Designing a minibinder against bacterial HU

The target is HU, a bacterial DNA-binding protein, and the site poses a problem of mixed chemistry. Nonpolar side chains from its helices and strands lie beside polar groups and glycine-containing loops. A binder has to fit this uneven surface and make up for the water it displaces from any polar atoms it covers.

Target sequence: MNKADLAAVIADHLGLHKKQGEDIVDALQWAVTDALARQEEVTIAGFGTFSSRVRSARMGVNPRRPSERIRVPEVLVPKFKAGKALKDALKASHRAGGSSASASVEPVSSMSPPTALPGDSPSSI

Starting design, a helical minibinder of 80 residues: SDEEEFLEEIKEMMKYVEKLVEKHPEYRDIFENIKRYYKKVKRAVKKAKDPEEHAAEFLLKIFILNAALILLIAMAKRNQ

Computed backbone of the complex, before any changes:
């Protein structure tokens, strides 16, 4: 599933146009990125928490010249902590059959070839 | 259940977003769709006899609600 597929799932669930679903995914990506850049957390209920932390500068080994030491600079790294509900849901899905894609985000993302002529074009899609 | 607690948090977020939408009528239609979807999900969660069997499905729907509300909050902040 890519970004466009996720946007289509969101739009279908909310009864929105495709563009509105795309705007939601873009805003989520932007909001999480912006908050983490400021070292603030984003908690999504039932899903988990996005955060960032500073990884301190240190001395490392040059992988091309193992006897050489290099400075690895301080960096800000993202982290995701899955919530308990999400972890429990995955455990339950795995026990039920291993491929519980029924919550599937496989929308008919306009790629059902719509060459079918009238009368057989249901509202699915 | 956990899903009911998450939906209560979403309800509080919707109250905040409702005030933001008053200043941004272009978002009213999206917000009305979010409210309708919230009611559907809340009803489905109450009706489920075994929430763990449907946990992944409900969590997806809760995530969708959060994502849509985050959009509206982000859009309101960008206009200030």
């Amino acid at each position: 599933m890519n970004k466009a597929d996720l946007a289509a799932v969101i739009a279908d669930h909310l009864g929105l146009h495709k563009k509105q679903g795309e705007d939601i995914v873009d805003a989520l990506q932007w909001a999480v990125t912006d908050a983490l850049a400021r070292q603030e957390e984003v908690t999504i209920a039932g899903f988990g928490t996005f955060s960032s932390r500073v990884r301190s500068a240190r001395m490392g080994v040059n992988p091309r010249r193992p006897s050489e030491r290099i400075r690895v600079p301080e960096v800000l790294v993202p982290k995701f902590k899955a919530g308990k509900a999400l972890k429990d849901a995955l455990k339950a899905s795995h026990r039920a059959g291993g491929s519980s894609a029924s919550a599937s985000v496989e929308p008919v993302s306009s790629m059902s070839p719509p060459t079918a002529l009238p009368g057989d074009s249901p509202s699915s899609i | 259940s956990d899903e009911e607690e998450f939906l209560e948090e979403i309800k509080e977020m919707m109250k905040y977003v409702e005030k933001l939408v008053e200043k941004h009528p272009e978002y009213r239609d999206i917000f009305e769709n979010i409210k309708r979807y919230y009611k559907k999900v809340k009803r489905a969660v109450k009706k489920a006899k075994d929430p763990e069997e449907h946990a992944a499905e409900f969590l997806l729907k809760i995530f969708i609600l959060n994502a849509a509300l985050i959009l509206l909050i982000a859009m309101a902040k960008r206009n200030q």

All structures and outcomes here are computed predictions, and none has been tested by experiment. Each variant is built on the running best and compared with it, beginning with the starting design. Edits always refer to the binder.

1. Q: What does I64L+A74F do in helix 3? A: This variant is predicted to bind much more weakly and is set aside. In the starting design, binder I64 rests against target I10, H13 and L14, while binder A74 meets target W30. The variant cannot be placed reliably on the target, so its contacts are unknown. Altered branching at 64 or a bulky ring at 74 may spoil the fit, but neither edit is tested alone.

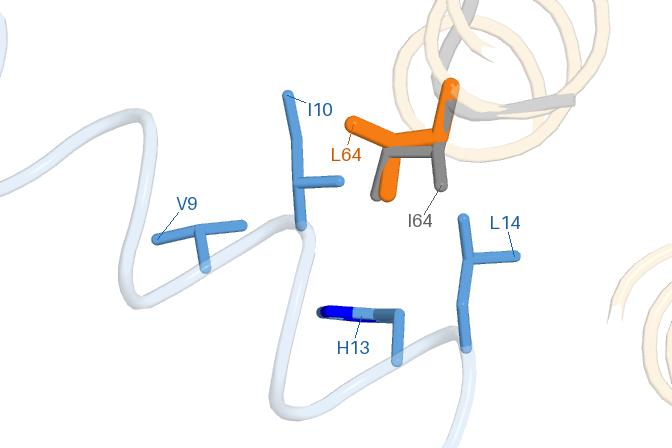
Position 64 is shown for I64L, with the old side chain gray, the new one orange, and target V9, I10, H13 and L14 blue. Each close-up shows one of several predicted models, with close polar atoms joined by dashes; the text goes by what most predictions agree on, which may be fewer bonds.

2. Q: How does A56D, in helix 3, fare? A: It is computed to be unfavorable. Alanine only grazes target A89, and aspartate does no more. The edit may bring a charge to the edge of the interface without giving it a partner.

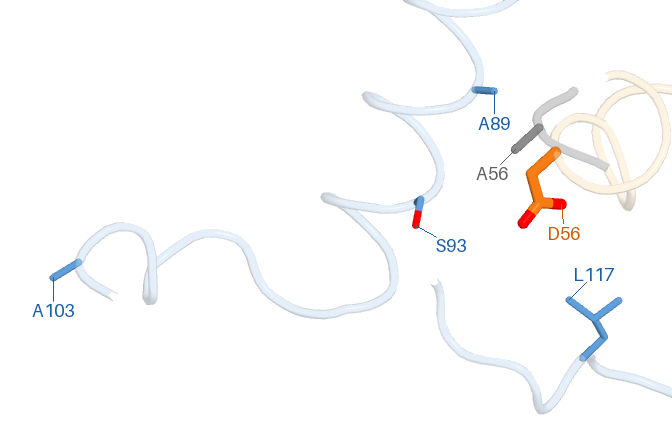
A56D is shown with target A89 and S93.

3. Q: What follows from L59Q in helix 3? A: The variant is predicted to bind more weakly. Leucine lies against target G46 and A85, whereas glutamine hydrogen-bonds to the G46 backbone and touches target L86. Binder E52 also gains a salt bridge with target R95. These polar gains apparently fail to replace leucine's nonpolar cover over two small residues.

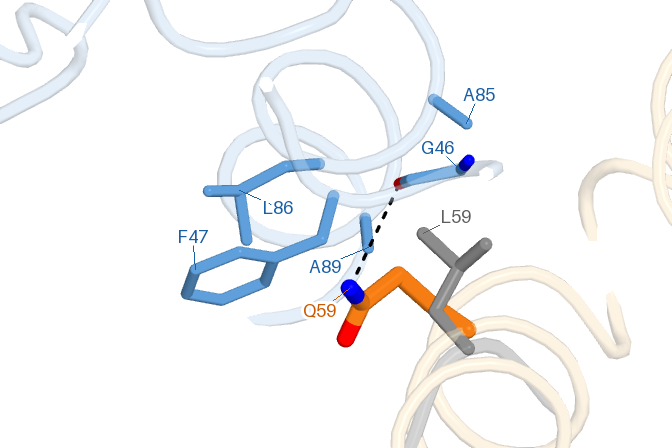
L59Q is shown with target G46, F47, A85, L86 and A89.

4. Q: What is the effect of N33F in helix 2? A: It is computed to be unfavorable. Asparagine hydrogen-bonds to the backbone of target L14 and G15 and leans on target L16. Phenylalanine touches G15 and L16, but its ring cannot make those bonds, which probably explains the loss.

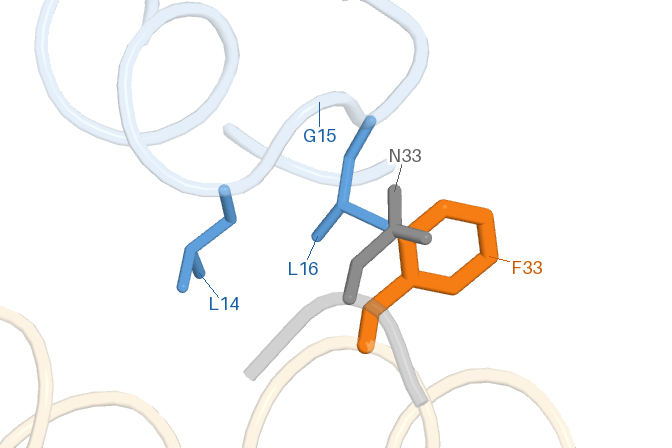
N33F is shown with target L14, G15 and L16.

5. Q: What happens with A56R? A: Predicted binding is about the same, and the edit is not kept. Where alanine brushes target A89, arginine reaches target S93 and hydrogen-bonds to it. Binder E52 gains contact with target A92 and a salt bridge with target R95, and binder L59 meets target L86. However, binder K61 leaves target H13, so gains and losses may cancel.

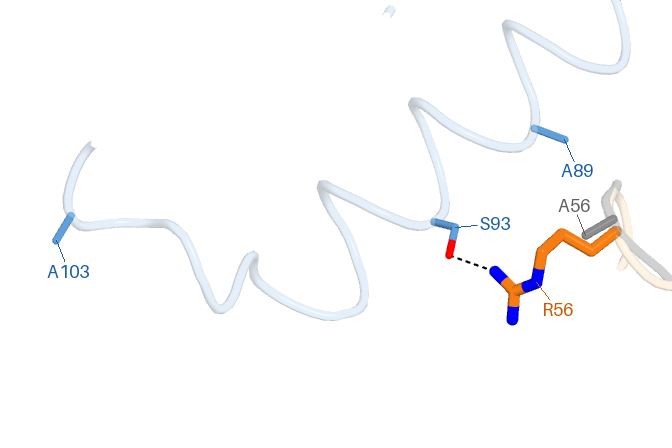
A56R is shown with target A89, S93 and A103.

6. Q: How does E57F, in helix 3, compare? A: It is predicted to bind more weakly. Neither side chain holds a lasting contact with the target. Elsewhere, binder I62 gains target A45 and binder K61 loses target H13. The contacts offer no clear explanation.

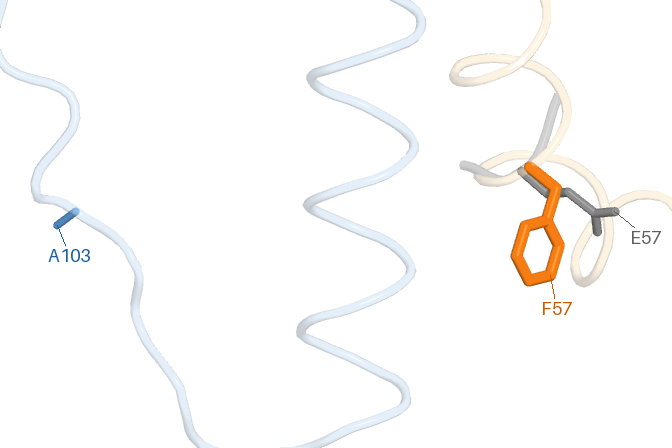
E57F is shown with target A103.

7. Q: What does I70W do in helix 3? A: The edit is computed to be unfavorable. Isoleucine touches target L28, and tryptophan keeps that contact while extending to target A31 and V42. The large, rigid ring may fit awkwardly despite its wider reach.

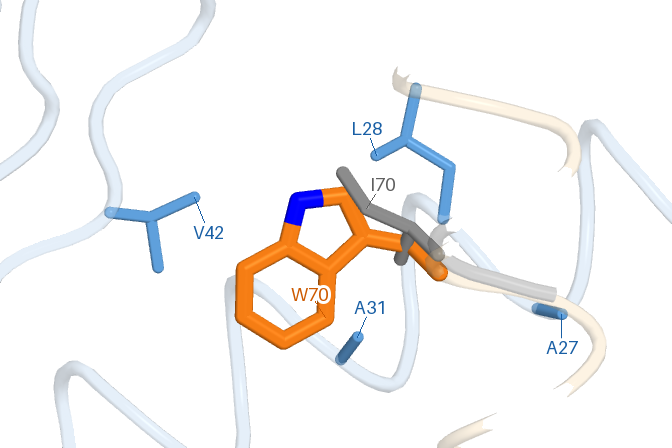
I70W is shown with target A27, L28, A31 and V42.

8. Q: What comes of A67L in helix 3? A: It is computed to be roughly neutral and is not kept. Alanine scarcely reaches target I24 and L28, while leucine settles against target I10 and L28. Binder I70 also picks up target I44. There seems to be room for a larger side chain, but little reward for filling it.

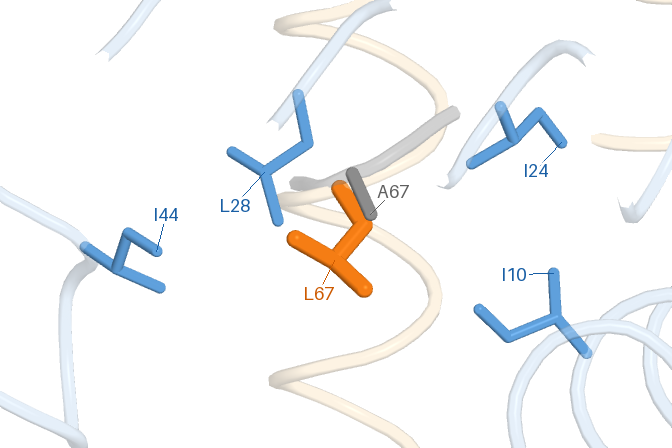
A67L is shown with target I10, I24, L28 and I44.

9. Q: How does E57V+L60Y, in helix 3, fare? A: The pair is predicted to bind more weakly, leaving the starting design as the running best. Binder position 57 has no stable target contact either way. At 60, leucine skims target H13, while tyrosine lies against both V9 and H13 of the target. Binder L59 gains target L86, and binder K61 loses target H13. The ring may crowd K61 away, but the cost cannot be assigned to either edit.

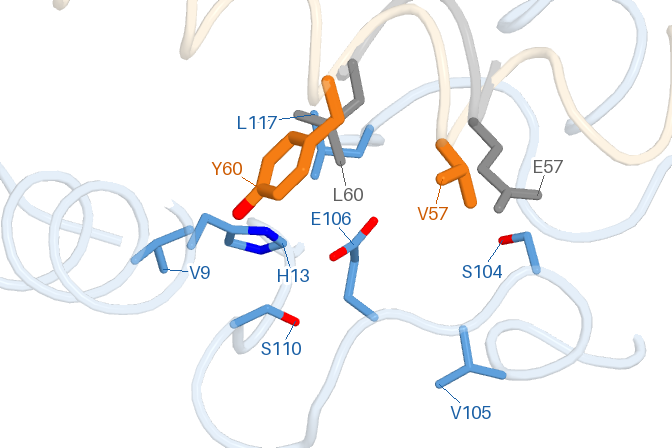
E57V+L60Y is shown with target residues including V9 and H13.

10. Q: What happens with A56K? A: The variant is predicted to bind more tightly and becomes the running best. Lysine replaces alanine's faint touch on target A89 with a hydrogen bond to target S93. Arginine also bonds to S93 without a net benefit, so that bond is not the whole explanation. Lysine may differ by making it while leaving the other contacts undisturbed.

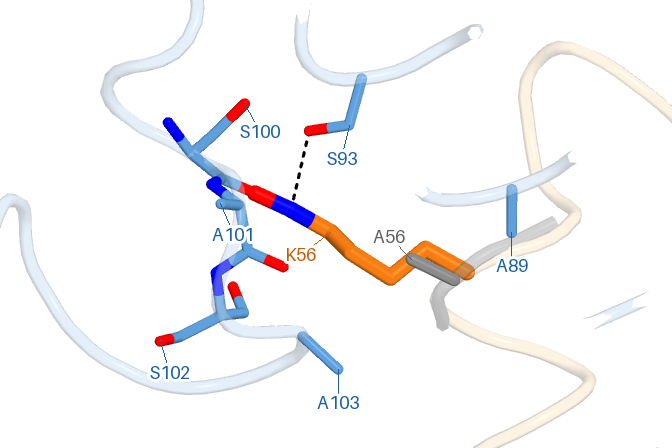
A56K is shown with target residues including A89 and S93.

11. Q: What is the effect of L60M+I70W? A: The pair is computed to be strongly unfavorable and is dropped. Methionine, like leucine, only grazes target H13. Tryptophan retains isoleucine's contact with target L28 and adds target V42, while binder I62 gains target A45. I70W is unfavorable alone in variant 7 and probably contributes, but the contacts do not explain the size of this loss.

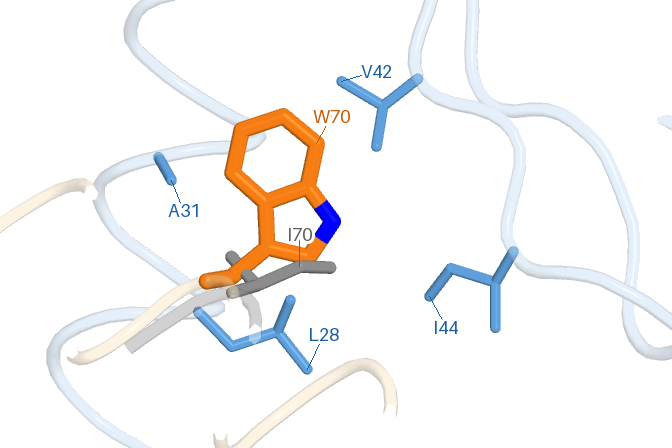
The I70W edit of this pair is shown with target L28, A31, V42 and I44.

12. Q: What does E3F+I34A do in helices 1 and 2? A: It is computed to be favorable, and both edits join A56K in the running best. Binder position 3 makes no persistent target contact before or after, and position 34 stays at the fringe of target L14. The new contact is a hydrogen bond from binder D29 to target Q20. Helix 2 may sit a little differently, though neither edit can be credited separately.

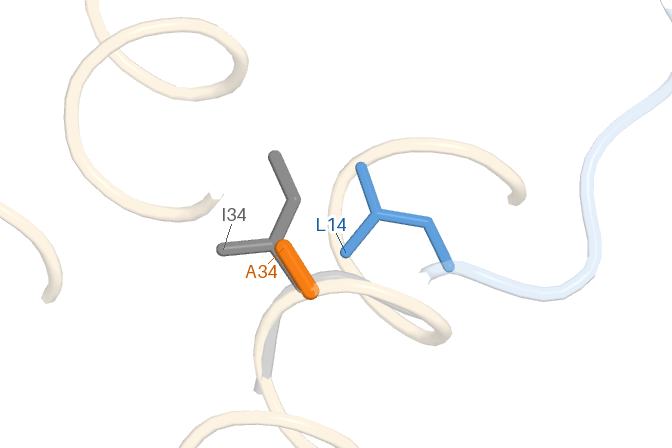
I34A is shown with target L14.

13. Q: How does L59E compare? A: It is predicted to bind much more weakly, so leucine stays. Glutamate gives up target G46 and A85 for target L86. Binder N66 gains a hydrogen bond to the backbone of target A45, while binder I30 loses target Q20. Together with L59Q, this suggests that the patch prefers a nonpolar partner, and that partly burying a charge there is especially costly.

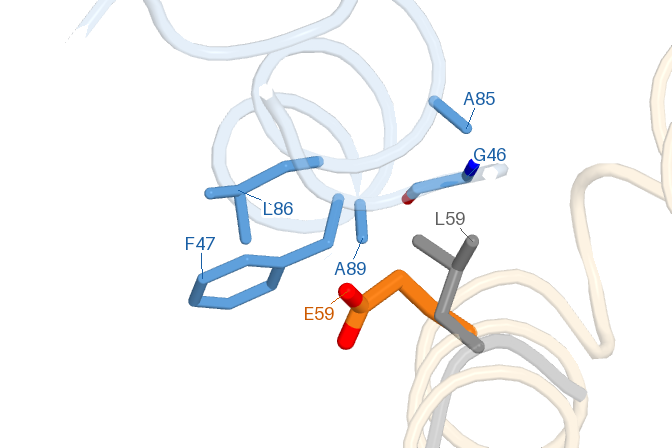
L59E is shown with target G46, F47, A85, L86 and A89.

14. Q: What follows from F6N+M75L in helices 1 and 3? A: Predicted binding is essentially unchanged, and neither edit is kept. Phenylalanine covers target A45, G46 and A85, of which asparagine retains only A45. Neither residue at binder position 75 holds a target contact. Binder E9 gains target A45, and binder D2 forms a salt bridge with target K84 but also nears the like charge of target D88. The new contacts may offset the lost ring.

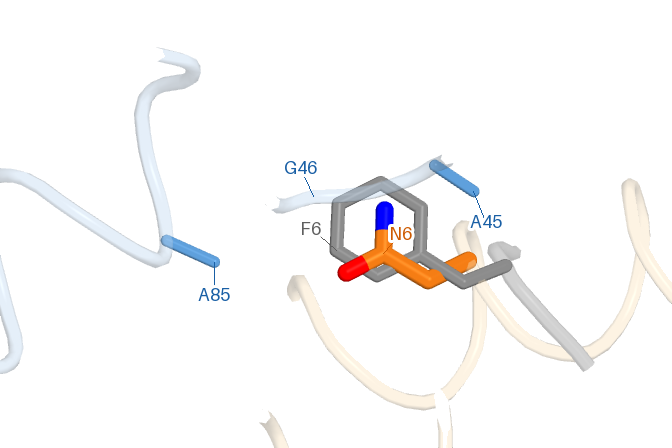
F6N is shown with target A45, G46 and A85.

15. Q: What comes of A68V in helix 3? A: It is computed to be about neutral, and the running best stands. Valine firms up alanine's marginal contacts with target L14 and I24, and binder L60 gains target V9. Meanwhile, binder D29 and I30 both lose hold of target Q20. Closer contact on helix 3 appears to be traded for contact on helix 2.

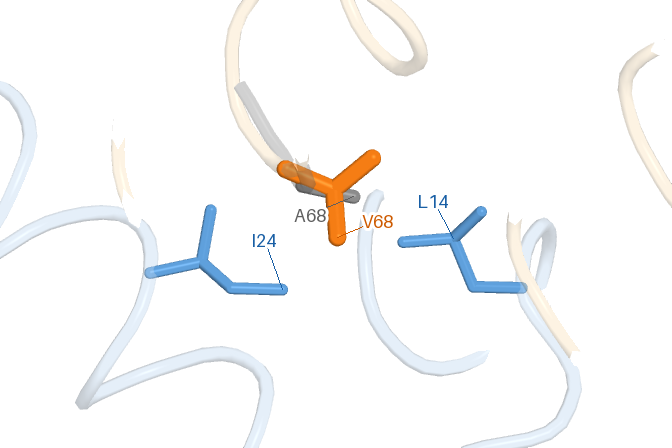
A68V is shown with target L14 and I24.

16. Q: What does L71A do in helix 3? A: The variant is predicted to bind more tightly and becomes the running best. Leucine touches target D23, I24 and A27, whereas alanine keeps only I24. Binder M75 now reaches target A27, and binder F63 loses target L28. A smaller side chain may let the helix seat more comfortably, or spare the charged target D23 a greasy neighbor, but the contacts do not settle the cause.

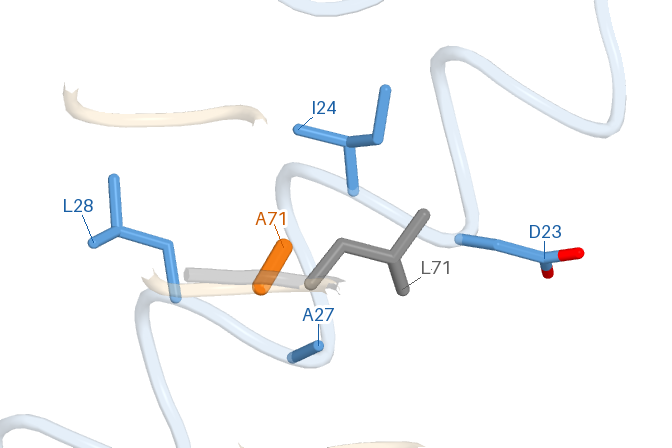
L71A is shown with target D23, I24, A27 and L28.

The best design overall carries E3F+I34A+A56K+L71A and is predicted to bind much more tightly than the starting design.

Final sequence: SDFEEFLEEIKEMMKYVEKLVEKHPEYRDIFENAKRYYKKVKRAVKKAKDPEEHAKEFLLKIFILNAALIALIAMAKRNQ

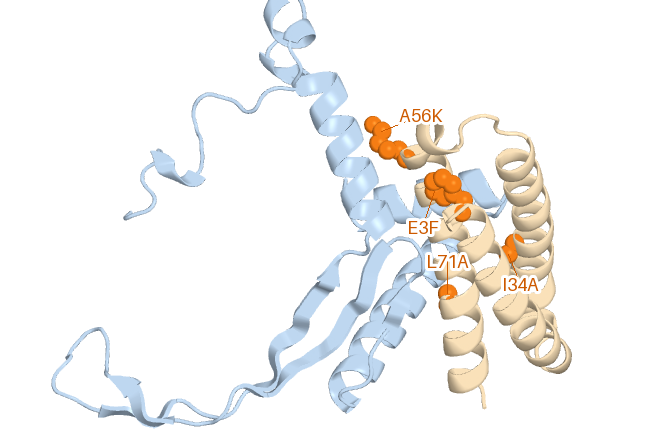
The final complex shows the target in pale blue and the binder in pale orange, with the side chains of E3F+I34A+A56K+L71A as orange spheres.

Against this site, the predictions favor a largely nonpolar face on binder helix 3. Binder L59 covers target G46 and A85, binder F63 meets target I44 and F47, and binder I64 meets target I10, H13 and L14. Farther along, binder I70 lies against target L28 and I44, binder M75 against target A27, and binder A74 and R78 against target W30. The preferred side chains are leucine at 59, isoleucine over tryptophan at 70, and a small alanine at 71. Binder F6 adds cover from helix 1, although it can be replaced at no net predicted cost in F6N+M75L.

Around that face, the predictions favor polar side chains with definite partners: asparagine at 33 for the target backbone at L14 and G15, and lysine at 56 for target S93. Binder D29 and Y37 hydrogen-bond to target Q20 and H13 respectively, though neither is varied. E3F+I34A is favored as a pair.

The predictions disfavor glutamine or glutamate at 59, aspartate at 56, phenylalanine at 33 or 57, and tryptophan at 70, along with the pairs I64L+A74F, E57V+L60Y and L60M+I70W. Extra bulk at 67 or 68 brings no computed gain, so this target appears to reward the fit of a side chain more than its size.